# Single-residue edits to a minibinder against endodeoxyribonuclease RusA

The target is endodeoxyribonuclease RusA from Burkholderiales.

Target sequence: MSAVTFVVPGQPQGKGRAKIVKIGGFSRMATPAKTVAYEGLVAHAAQMALAGRPLLQGPVHVRLAVECQVPGSWSQKKQRAAINGEVMPTTKPDIDNVIKAVFDGCNGVLWKDDVQVVQVTVVKQYSATPCVRFAAVELQPVSADQPQRELLGEPA

Starting binder sequence: DDDDDDFPFVFKFTAKIDKDDEATIEIVFDKDGNLVFILVETKKKDPSLLKKIGKKIIRKLKDEDYTVFFKQKKGKLSLYIFPDTARLRRRR

Computed backbone of the complex, before any changes:
């Protein structure tokens, strides 16, 4: 089973709340510009990585590395510590909001619906090159060796 | 926080296609004013119509290559139009 992997370039973004904005003199609920842009970048990277293969159909395990920009204002010692994993990001974006943005970008592009995702592994860390690294694999059914008994709730 | 520095820019339009359908177009620019992508939706989930609209939009854009693909979620069909960021792949 092959993984689908891609990198979303740029600062990791969390899904923002919809806001009221004015469009042509009317007030409307709109997704924030940063969220719209980021979800588009995710969709593009996912589409390129899938490369015309069918959407993922089964249960999916997703791995994410949320790689945050090292602040340029830090001392060089602290910047190196950040790259080495000795200093970890405890600021925005929140991991859960990044997951939401990435999954929304993948919906209808990598898989039909993120309800298919049954396992997520995420790390948030500093990097010299900010990005989100993504991998998804379709999982084998747990009951592949005893499918009927488990499906029916019967003892093996 | 993000409100003060509302970049990238997103412009949202609604355009009438015919009496029973309209297109919503979102145009995304980065902080330098470069086009990042265009997102198109119609009320009717019609891939041929979306492709036709996308071709008209691309004709009005810079003369370069664009990646065009669909996004389908729960009966909603969207079309993405990206300037070909594969320019690194096209440098052969």
């Amino acid at each position: 089973m092959s993984a689908v992997t891609f990198v979303v370039p740029g600062q990791p973004q969390g899904k923002g709340r919809a806001k009221i904005v004015k469009i042509g003199g009317f007030s409307r609920m709109a997704t924030p510009a940063k969220t719209v842009a980021y979800e588009g970048l995710v969709a593009h990277a996912a589409q390129m990585a899938l490369a015309g293969r069918p959407l993922l159909q089964g249960p999916v395990h997703v791995r994410l590395a949320v790689e945050c920009q090292v602040p340029g204002s830090w001392s060089q010692k602290k910047q190196r510590a950040a790259i080495n994993g000795e200093v970890m990001p405890t600021t925005k974006p929140d991991i859960d909001n990044v997951i939401k943005a990435v999954f929304d970008g993948c919906n209808g592009v990598l898989w039909k619906d993120d309800v298919q995702v049954v396992q997520v592994t995420v790390v948030k860390q500093y990097s010299a090159t900010p990005c989100v690294r993504f991998a998804a694999v379709e999982l084998q059914p747990v009951s592949a060796d005893q499918p009927q008994r488990e499906l029916l709730g019967e003892p093996a | 926080d993000d409100d003060d520095d509302d970049f990238p820019f997103v412009f949202k339009f609604t355009a009438k296609i015919d009496k029973d359908d309209e297109a919503t177009i979102e145009i995304v620019f980065d902080k330098d004013g470069n086009l990042v992508f265009i997102l198109v939706e119609t009320k009717k989930k019609d891939p041929s119509l979306l492709k036709k609209i996308g071709k008209k939009i691309i004709r009005k854009l810079k003369d370069e290559d664009y990646t065009v693909f669909f996004k389908q979620k729960k009966g909603k069909l969207s079309l993405y139009i990206f300037p070909d960021t594969a320019r690194l792949r096209r440098r052969r």

All structures and binding effects described here are computed predictions, and none has been measured.

## 1. Y80F

The binder edit Y80F ranks far worse than the starting design, which remains the parent. Y80, on strand 5, lies against the target's helical residues G40 and A43, whereas the phenylalanine design cannot be placed reliably on the target. The edit removes only a hydroxyl, which suggests that this group matters, although the parent's contacts do not show why.

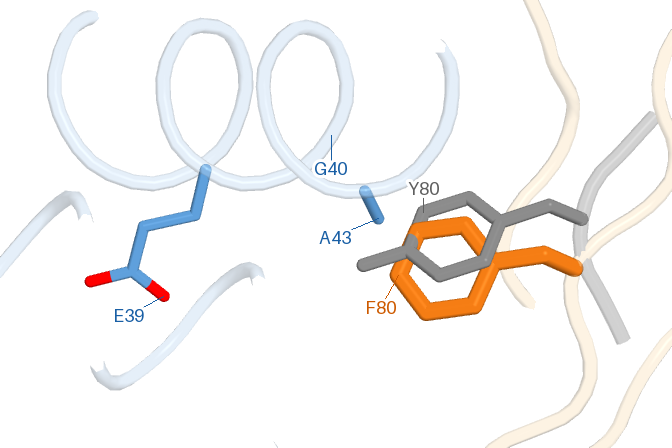
Y80F is shown with the old side chain in gray, the new one in orange, and target residues E39, G40 and A43 in blue. Here and below, any dashes link polar atoms that lie close in one sampled model; the text goes by what most predictions agree on, which may be fewer bonds.

## 2. K71L

K71L is expected to reduce affinity sharply and is not kept. From binder strand 4, K71 hydrogen-bonds to the backbone of target D104, G105 and N107 and rests against G108 and V109. With leucine, no dependable binding mode emerges. Lysine probably suits this site because its long aliphatic stem provides packing while its amine reaches backbone carbonyls, to which a leucine side chain cannot hydrogen-bond.

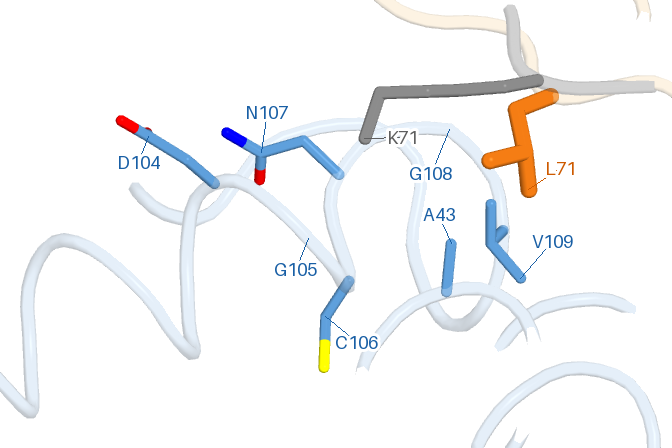
K71L is overlaid on the parent's pose beside target residues D104 to V109.

## 3. F37K

With F37K, the modelled interface deteriorates severely, so the parent stands. Binder F37, on strand 3, covers V36, A37 and G40 of the target helix, but the lysine design has no well-defined position. These small, nonpolar target residues likely favor a broad hydrophobic ring and offer little compensation for burying a charge.

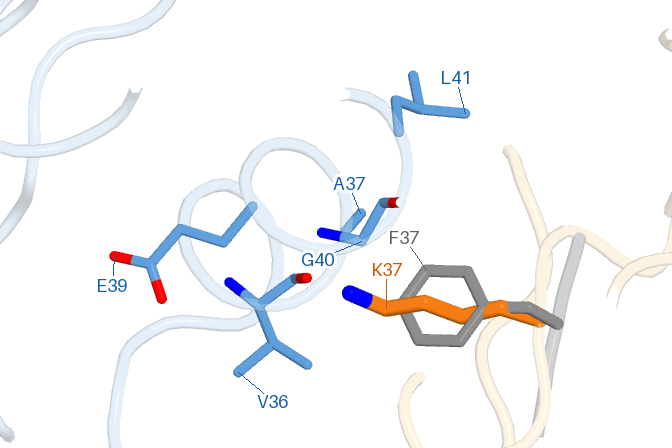
F37K is superimposed on the parent's pose near target V36, A37, E39, G40 and L41.

## 4. F82Y

F82Y is computed to be strongly unfavorable and is discarded. In the parent, F82 extends from strand 5 to meet target G40 and H44; after the edit, the arrangement of the complex is uncertain. Glycine leaves the helix backbone open to close approach by a ring, and such a snug fit may leave no room or polar partner for an added hydroxyl.

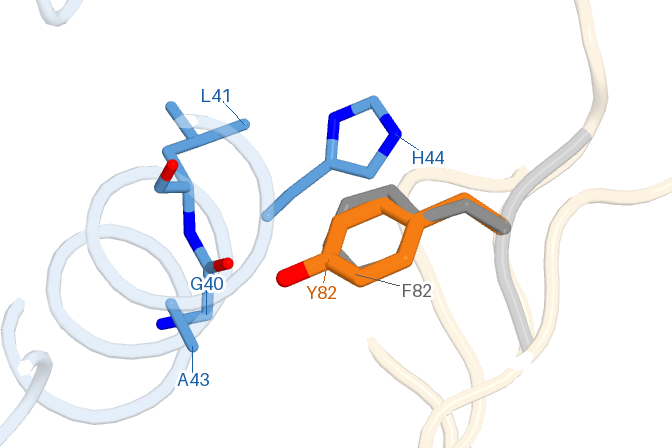
F82Y is placed on the parent's pose with target G40, L41, A43 and H44.

## 5. F82Q

The F82Q design also ranks far below the parent. No convincing complex forms in the model to replace the binder ring's contacts with target G40 and H44. Glutamine could in principle hydrogen-bond to histidine, but its flexible, polar side chain appears to be a poor substitute for a flat nonpolar face. F82 is retained.

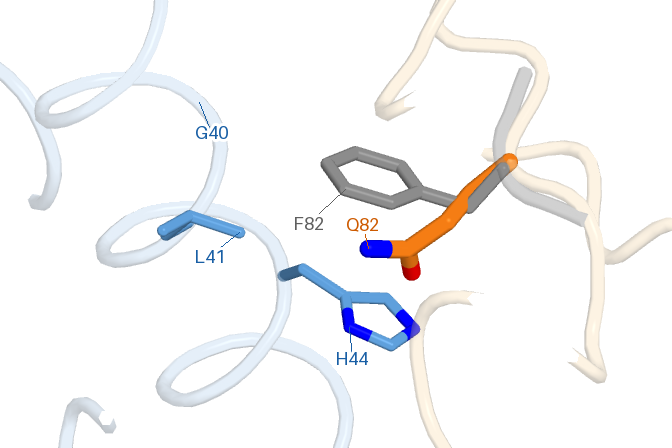
F82Q is overlaid on the parent's pose next to target G40, L41 and H44.

## 6. F69S

F69S is predicted to diminish binding greatly and is dropped. F69, on binder strand 4, bridges target A43, H44 and Q47 in the helix and V109 in a nearby loop. The serine design cannot be positioned with confidence, plausibly because so short a side chain cannot fill the space between these parts of the target.

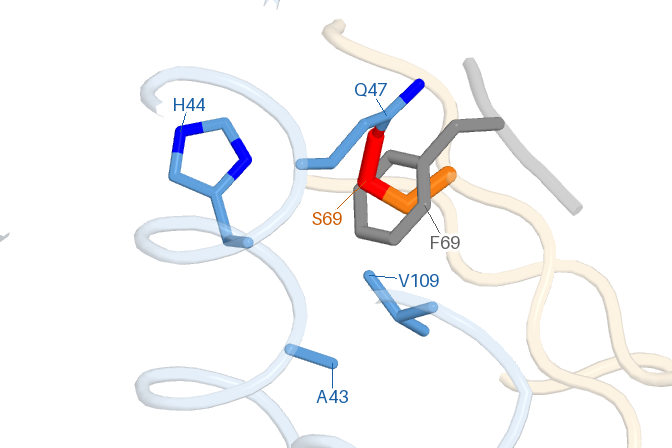
F69S is shown with target A43, H44, Q47 and V109.

## 7. F82E

A large reduction in affinity is expected for F82E, leaving the parent unchanged. The binder gives up its aromatic packing against target G40 and H44, and no reliable bound arrangement takes its place. A carboxylate is costly to strip of water, and any attraction to the histidine seems insufficient to make up for the missing ring.

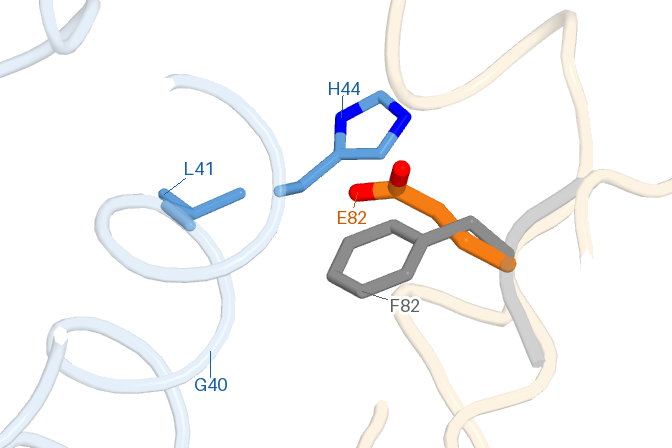
F82E is superimposed on the parent's pose with target G40, L41 and H44.

## 8. F37L

F37L is computed to be highly unfavorable, and the binder keeps its phenylalanine. Whereas F37 sits on target V36, A37 and G40, the leucine design lacks a trustworthy placement. Leucine is also nonpolar, so hydrophobicity alone appears inadequate here; the reach or flatness of the ring probably matters too.

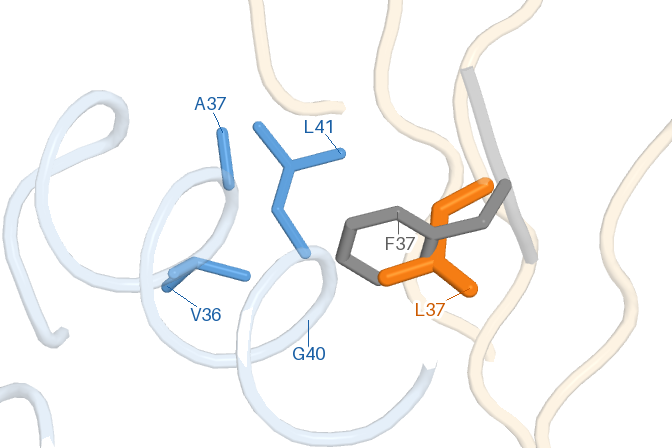
F37L is laid onto the parent's pose beside target V36, A37, G40 and L41.

## 9. F70Y

F70Y ranks worse than the parent and is not carried forward. This residue on binder strand 4 only grazes target G108 and V109, whether it is phenylalanine or tyrosine. The binder nevertheless moves, and its K71 loses hydrogen bonds to the backbone of target G105 and N107. The effect thus looks indirect, though the lost bonds need not be its cause.

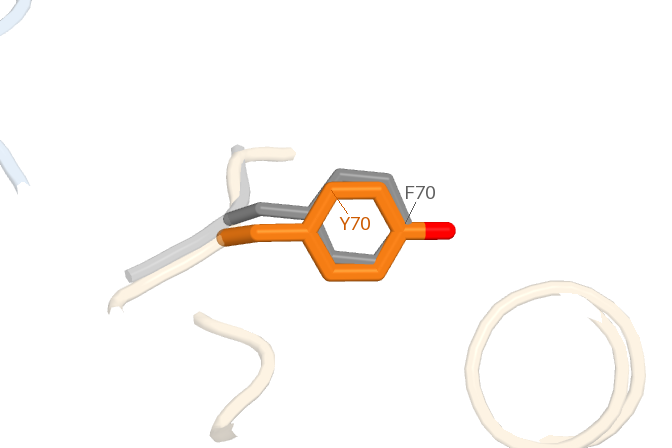
F70Y is shown alone, with no target residue near enough to be drawn.

## 10. F37Q

The modelled interface deteriorates greatly with F37Q, which is set aside. The parent's contacts from strand 3 to target V36, A37 and G40 give way to an ill-defined complex. Charged, aliphatic and neutral polar replacements all fare badly at binder position 37, supporting the inference that this stretch of helix favors an aromatic face.

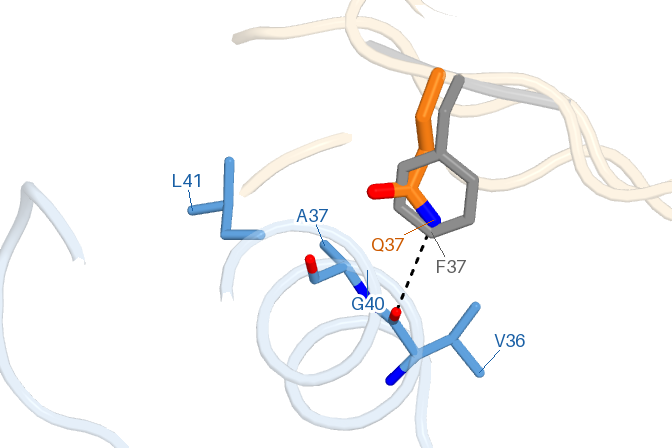
F37Q appears with target V36, A37, G40 and L41.

## 11. P8Y

P8Y is predicted to boost binding, and this design becomes the parent. P8, in a binder loop ahead of strand 1, touches target A33 and A37; tyrosine keeps the A37 contact and leaves A33. The larger ring may cover the helix more effectively, or removing proline may let the loop settle more comfortably. The contacts alone do not account for the gain.

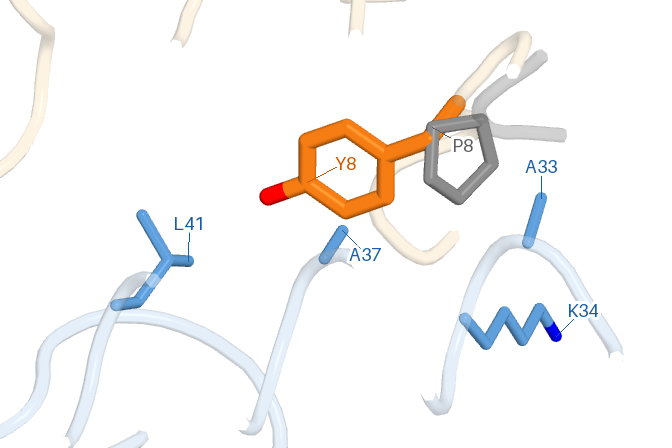
P8Y is shown beside target A33, K34, A37 and L41.

## 12. V10I

V10I leaves predicted affinity essentially unchanged, so the P8Y parent is retained. On binder strand 1, valine and isoleucine both contact target A33 and V36. Both are β-branched and nonpolar, and the extra carbon seems to be accommodated without reaching any new partner.

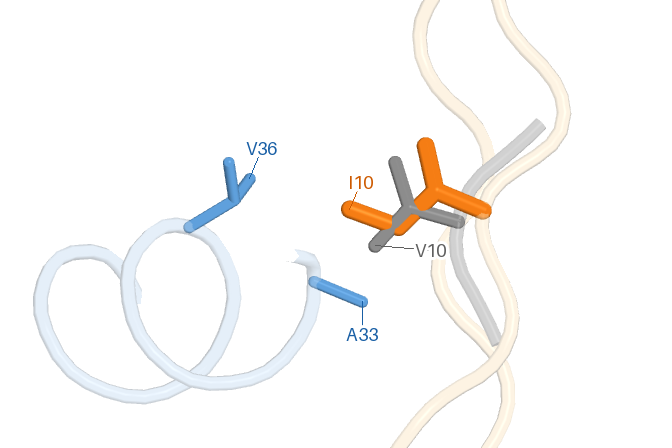
V10I is shown with target A33 and V36.

## 13. K71P

K71P is expected to reduce affinity substantially and is rejected. Proline preserves contact with target G108 but loses V109 and the hydrogen bonds to the backbone of D104, G105 and N107. The binder also repositions: its F69 leaves target A43 and H44, its F82 trades target G40 for A43, and its F37 and Q72 pick up target V36 and L55, respectively. As with leucine, the missing amine is a likely cause, and proline may additionally distort strand 4.

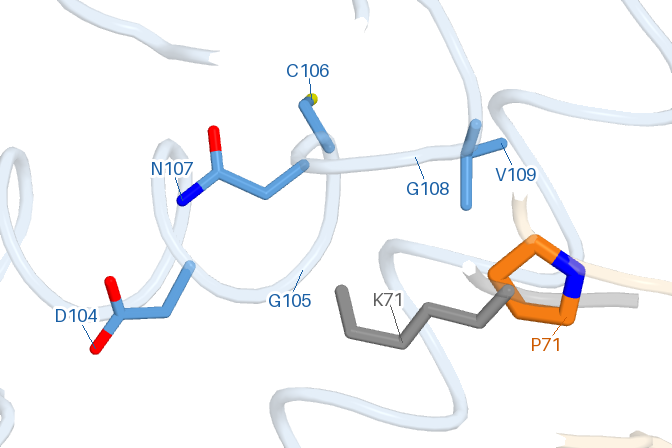
K71P appears alongside target residues D104 to V109.

## 14. F69W

The F69W design ranks far worse, and the parent stays in place. Binder F69 fits among target A43, H44, Q47 and V109, but tryptophan yields no credible bound geometry. Since both the smaller serine and the larger tryptophan are disfavored, this site probably selects for size and shape close to those of phenylalanine.

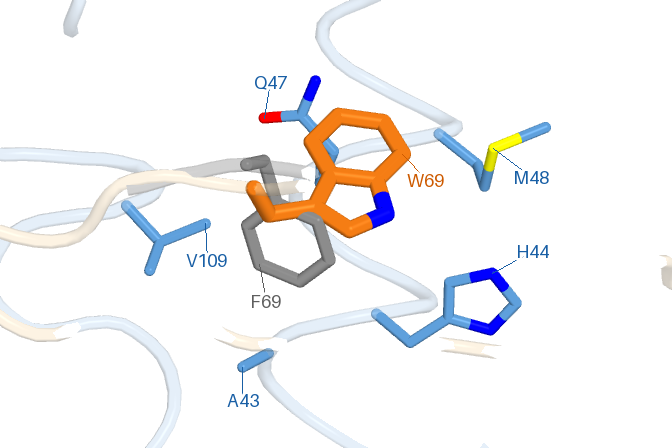
F69W is overlaid on the parent's pose among target A43, H44, Q47, M48 and V109.

## 15. K73Y

With K73Y the modelled interface improves, and the edit joins P8Y in the parent. K73, on binder strand 4, simply rests against target N107. Tyrosine keeps that contact, adds a hydrogen bond to N107 and packs against target D113, suggesting that a rigid ring with a polar tip suits this loop. Binder K71 meanwhile loses its hydrogen bonds to the backbone of target G105 and N107. The same bonds disappear in design 9, so their loss does not by itself decide the outcome.

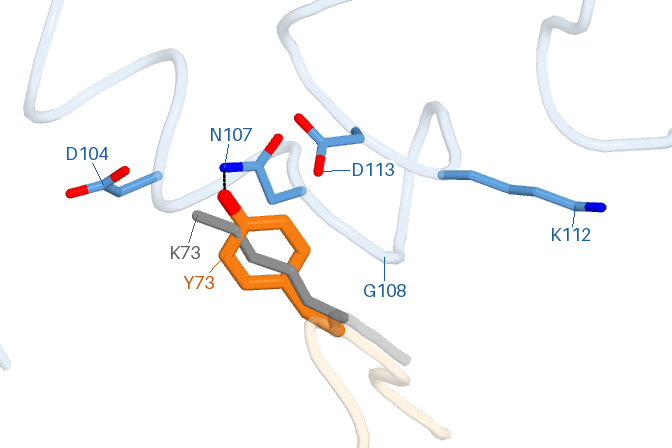
K73Y is shown with target D104, N107, G108, K112 and D113.

## 16. Y80S

Y80S is predicted to diminish binding severely and is not adopted. Serine removes the binder ring that lies over target G40 and A43, and the resulting complex is poorly determined. Taken with Y80F, this suggests that neither a ring alone nor a hydroxyl close to the backbone can replace the whole tyrosine.

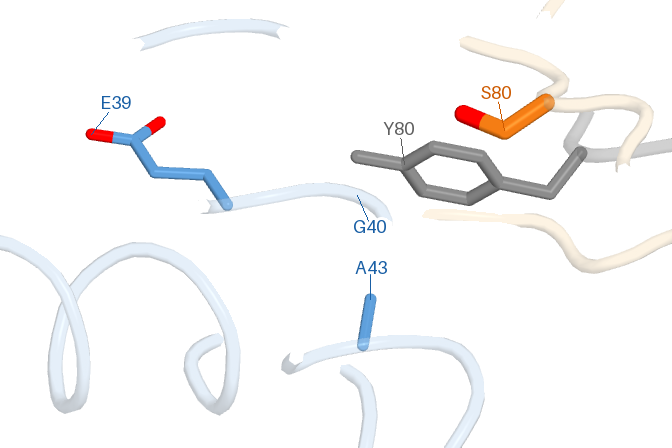
Y80S appears next to target E39, G40 and A43.

## 17. E26Y

E26Y is expected to enhance affinity and is carried forward with P8Y and K73Y. On binder strand 2, E26 scarcely reaches target V36, whereas tyrosine packs against it and the binder shifts on the target. An aromatic ring is plausibly a better neighbor for valine than a carboxylate is, although the repositioning may also contribute.

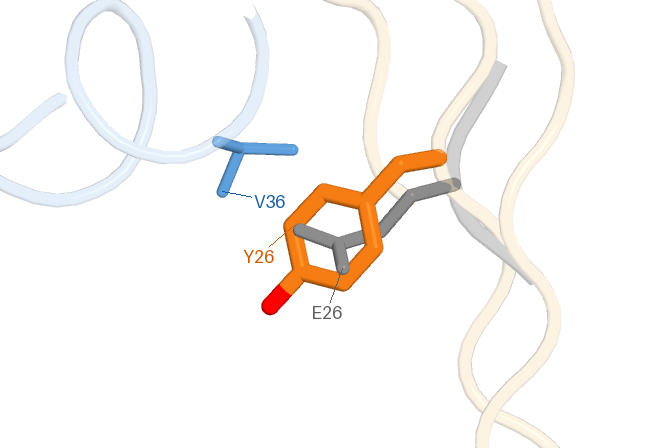
E26Y is shown beside target V36.

## 18. F82G

F82G is computed to be very unfavorable, and the parent is kept. Glycine removes the side chain that meets target G40 and H44, leaving no reliable model of the complex; it may also loosen binder strand 5. Together with the tyrosine, glutamine and glutamate designs, this points to a need for a nonpolar ring at this position.

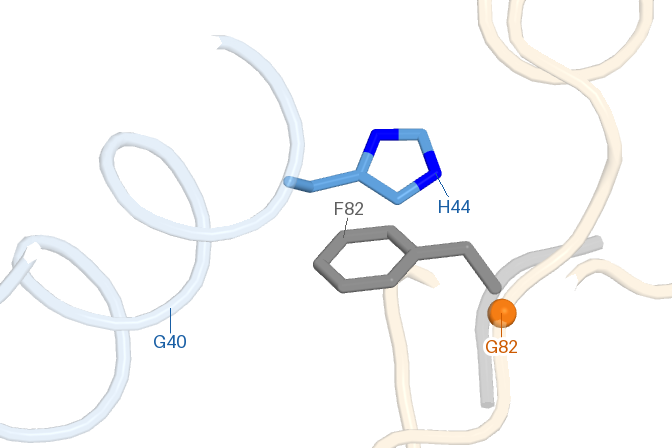
F82G is shown with target G40 and H44.

## Final design

The best design is design 17, P8Y/E26Y/K73Y, which ranks far better than the starting binder and has a confidently predicted interface.

Final binder sequence: DDDDDDFYFVFKFTAKIDKDDEATIYIVFDKDGNLVFILVETKKKDPSLLKKIGKKIIRKLKDEDYTVFFKQYKGKLSLYIFPDTARLRRRR

In this model, binder Y8 contacts target L41 as well as A37, and binder K71 retains its hydrogen bond to the backbone of target D104. Binder D3 forms a salt bridge with target K34, binder F11 meets target I23, and binder V28 rests on target A37. Binder K12 lies near the like-charged target R28. D3, F11, K12 and V28 are never edited, so their contributions are untested.

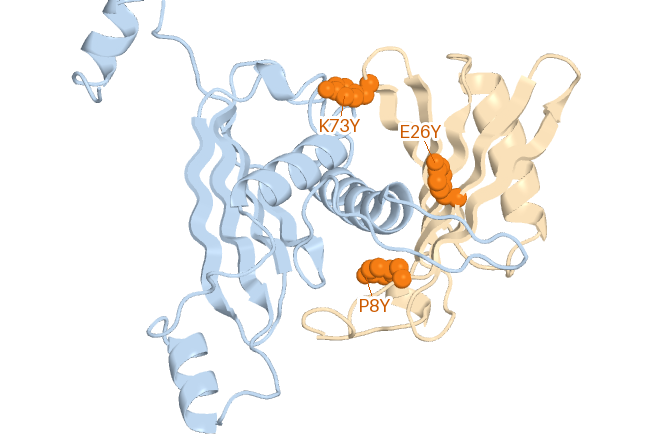
The whole final complex shows the target in pale blue and the binder in pale orange, with side chains that differ from the start as orange spheres.

## What the predictions favor against RusA

The predictions favor a binder whose strands lay aromatic side chains over the target helix from V36 to Q47, particularly around the small A37, G40 and A43. Binder F37, F69, Y80 and F82 appear to carry this interface, with phenylalanine preferred at 37, 69 and 82 and tyrosine at 80. Binder position 71 favors lysine, which can reach the target backbone at D104 while packing against G108 and V109.

The predicted gains lie around this core, with tyrosine at binder position 8 against target A37, at 26 against V36, and at 73 against N107 and D113. Binder position 10 accepts either valine or isoleucine.

The models argue against replacing the core rings with small, aliphatic, polar or charged residues, and against leucine or proline at binder position 71. Even the conservative-looking binder edits Y80F, F82Y and F69W are strongly disfavored, and F70Y is disfavored despite its minimal contact with the target.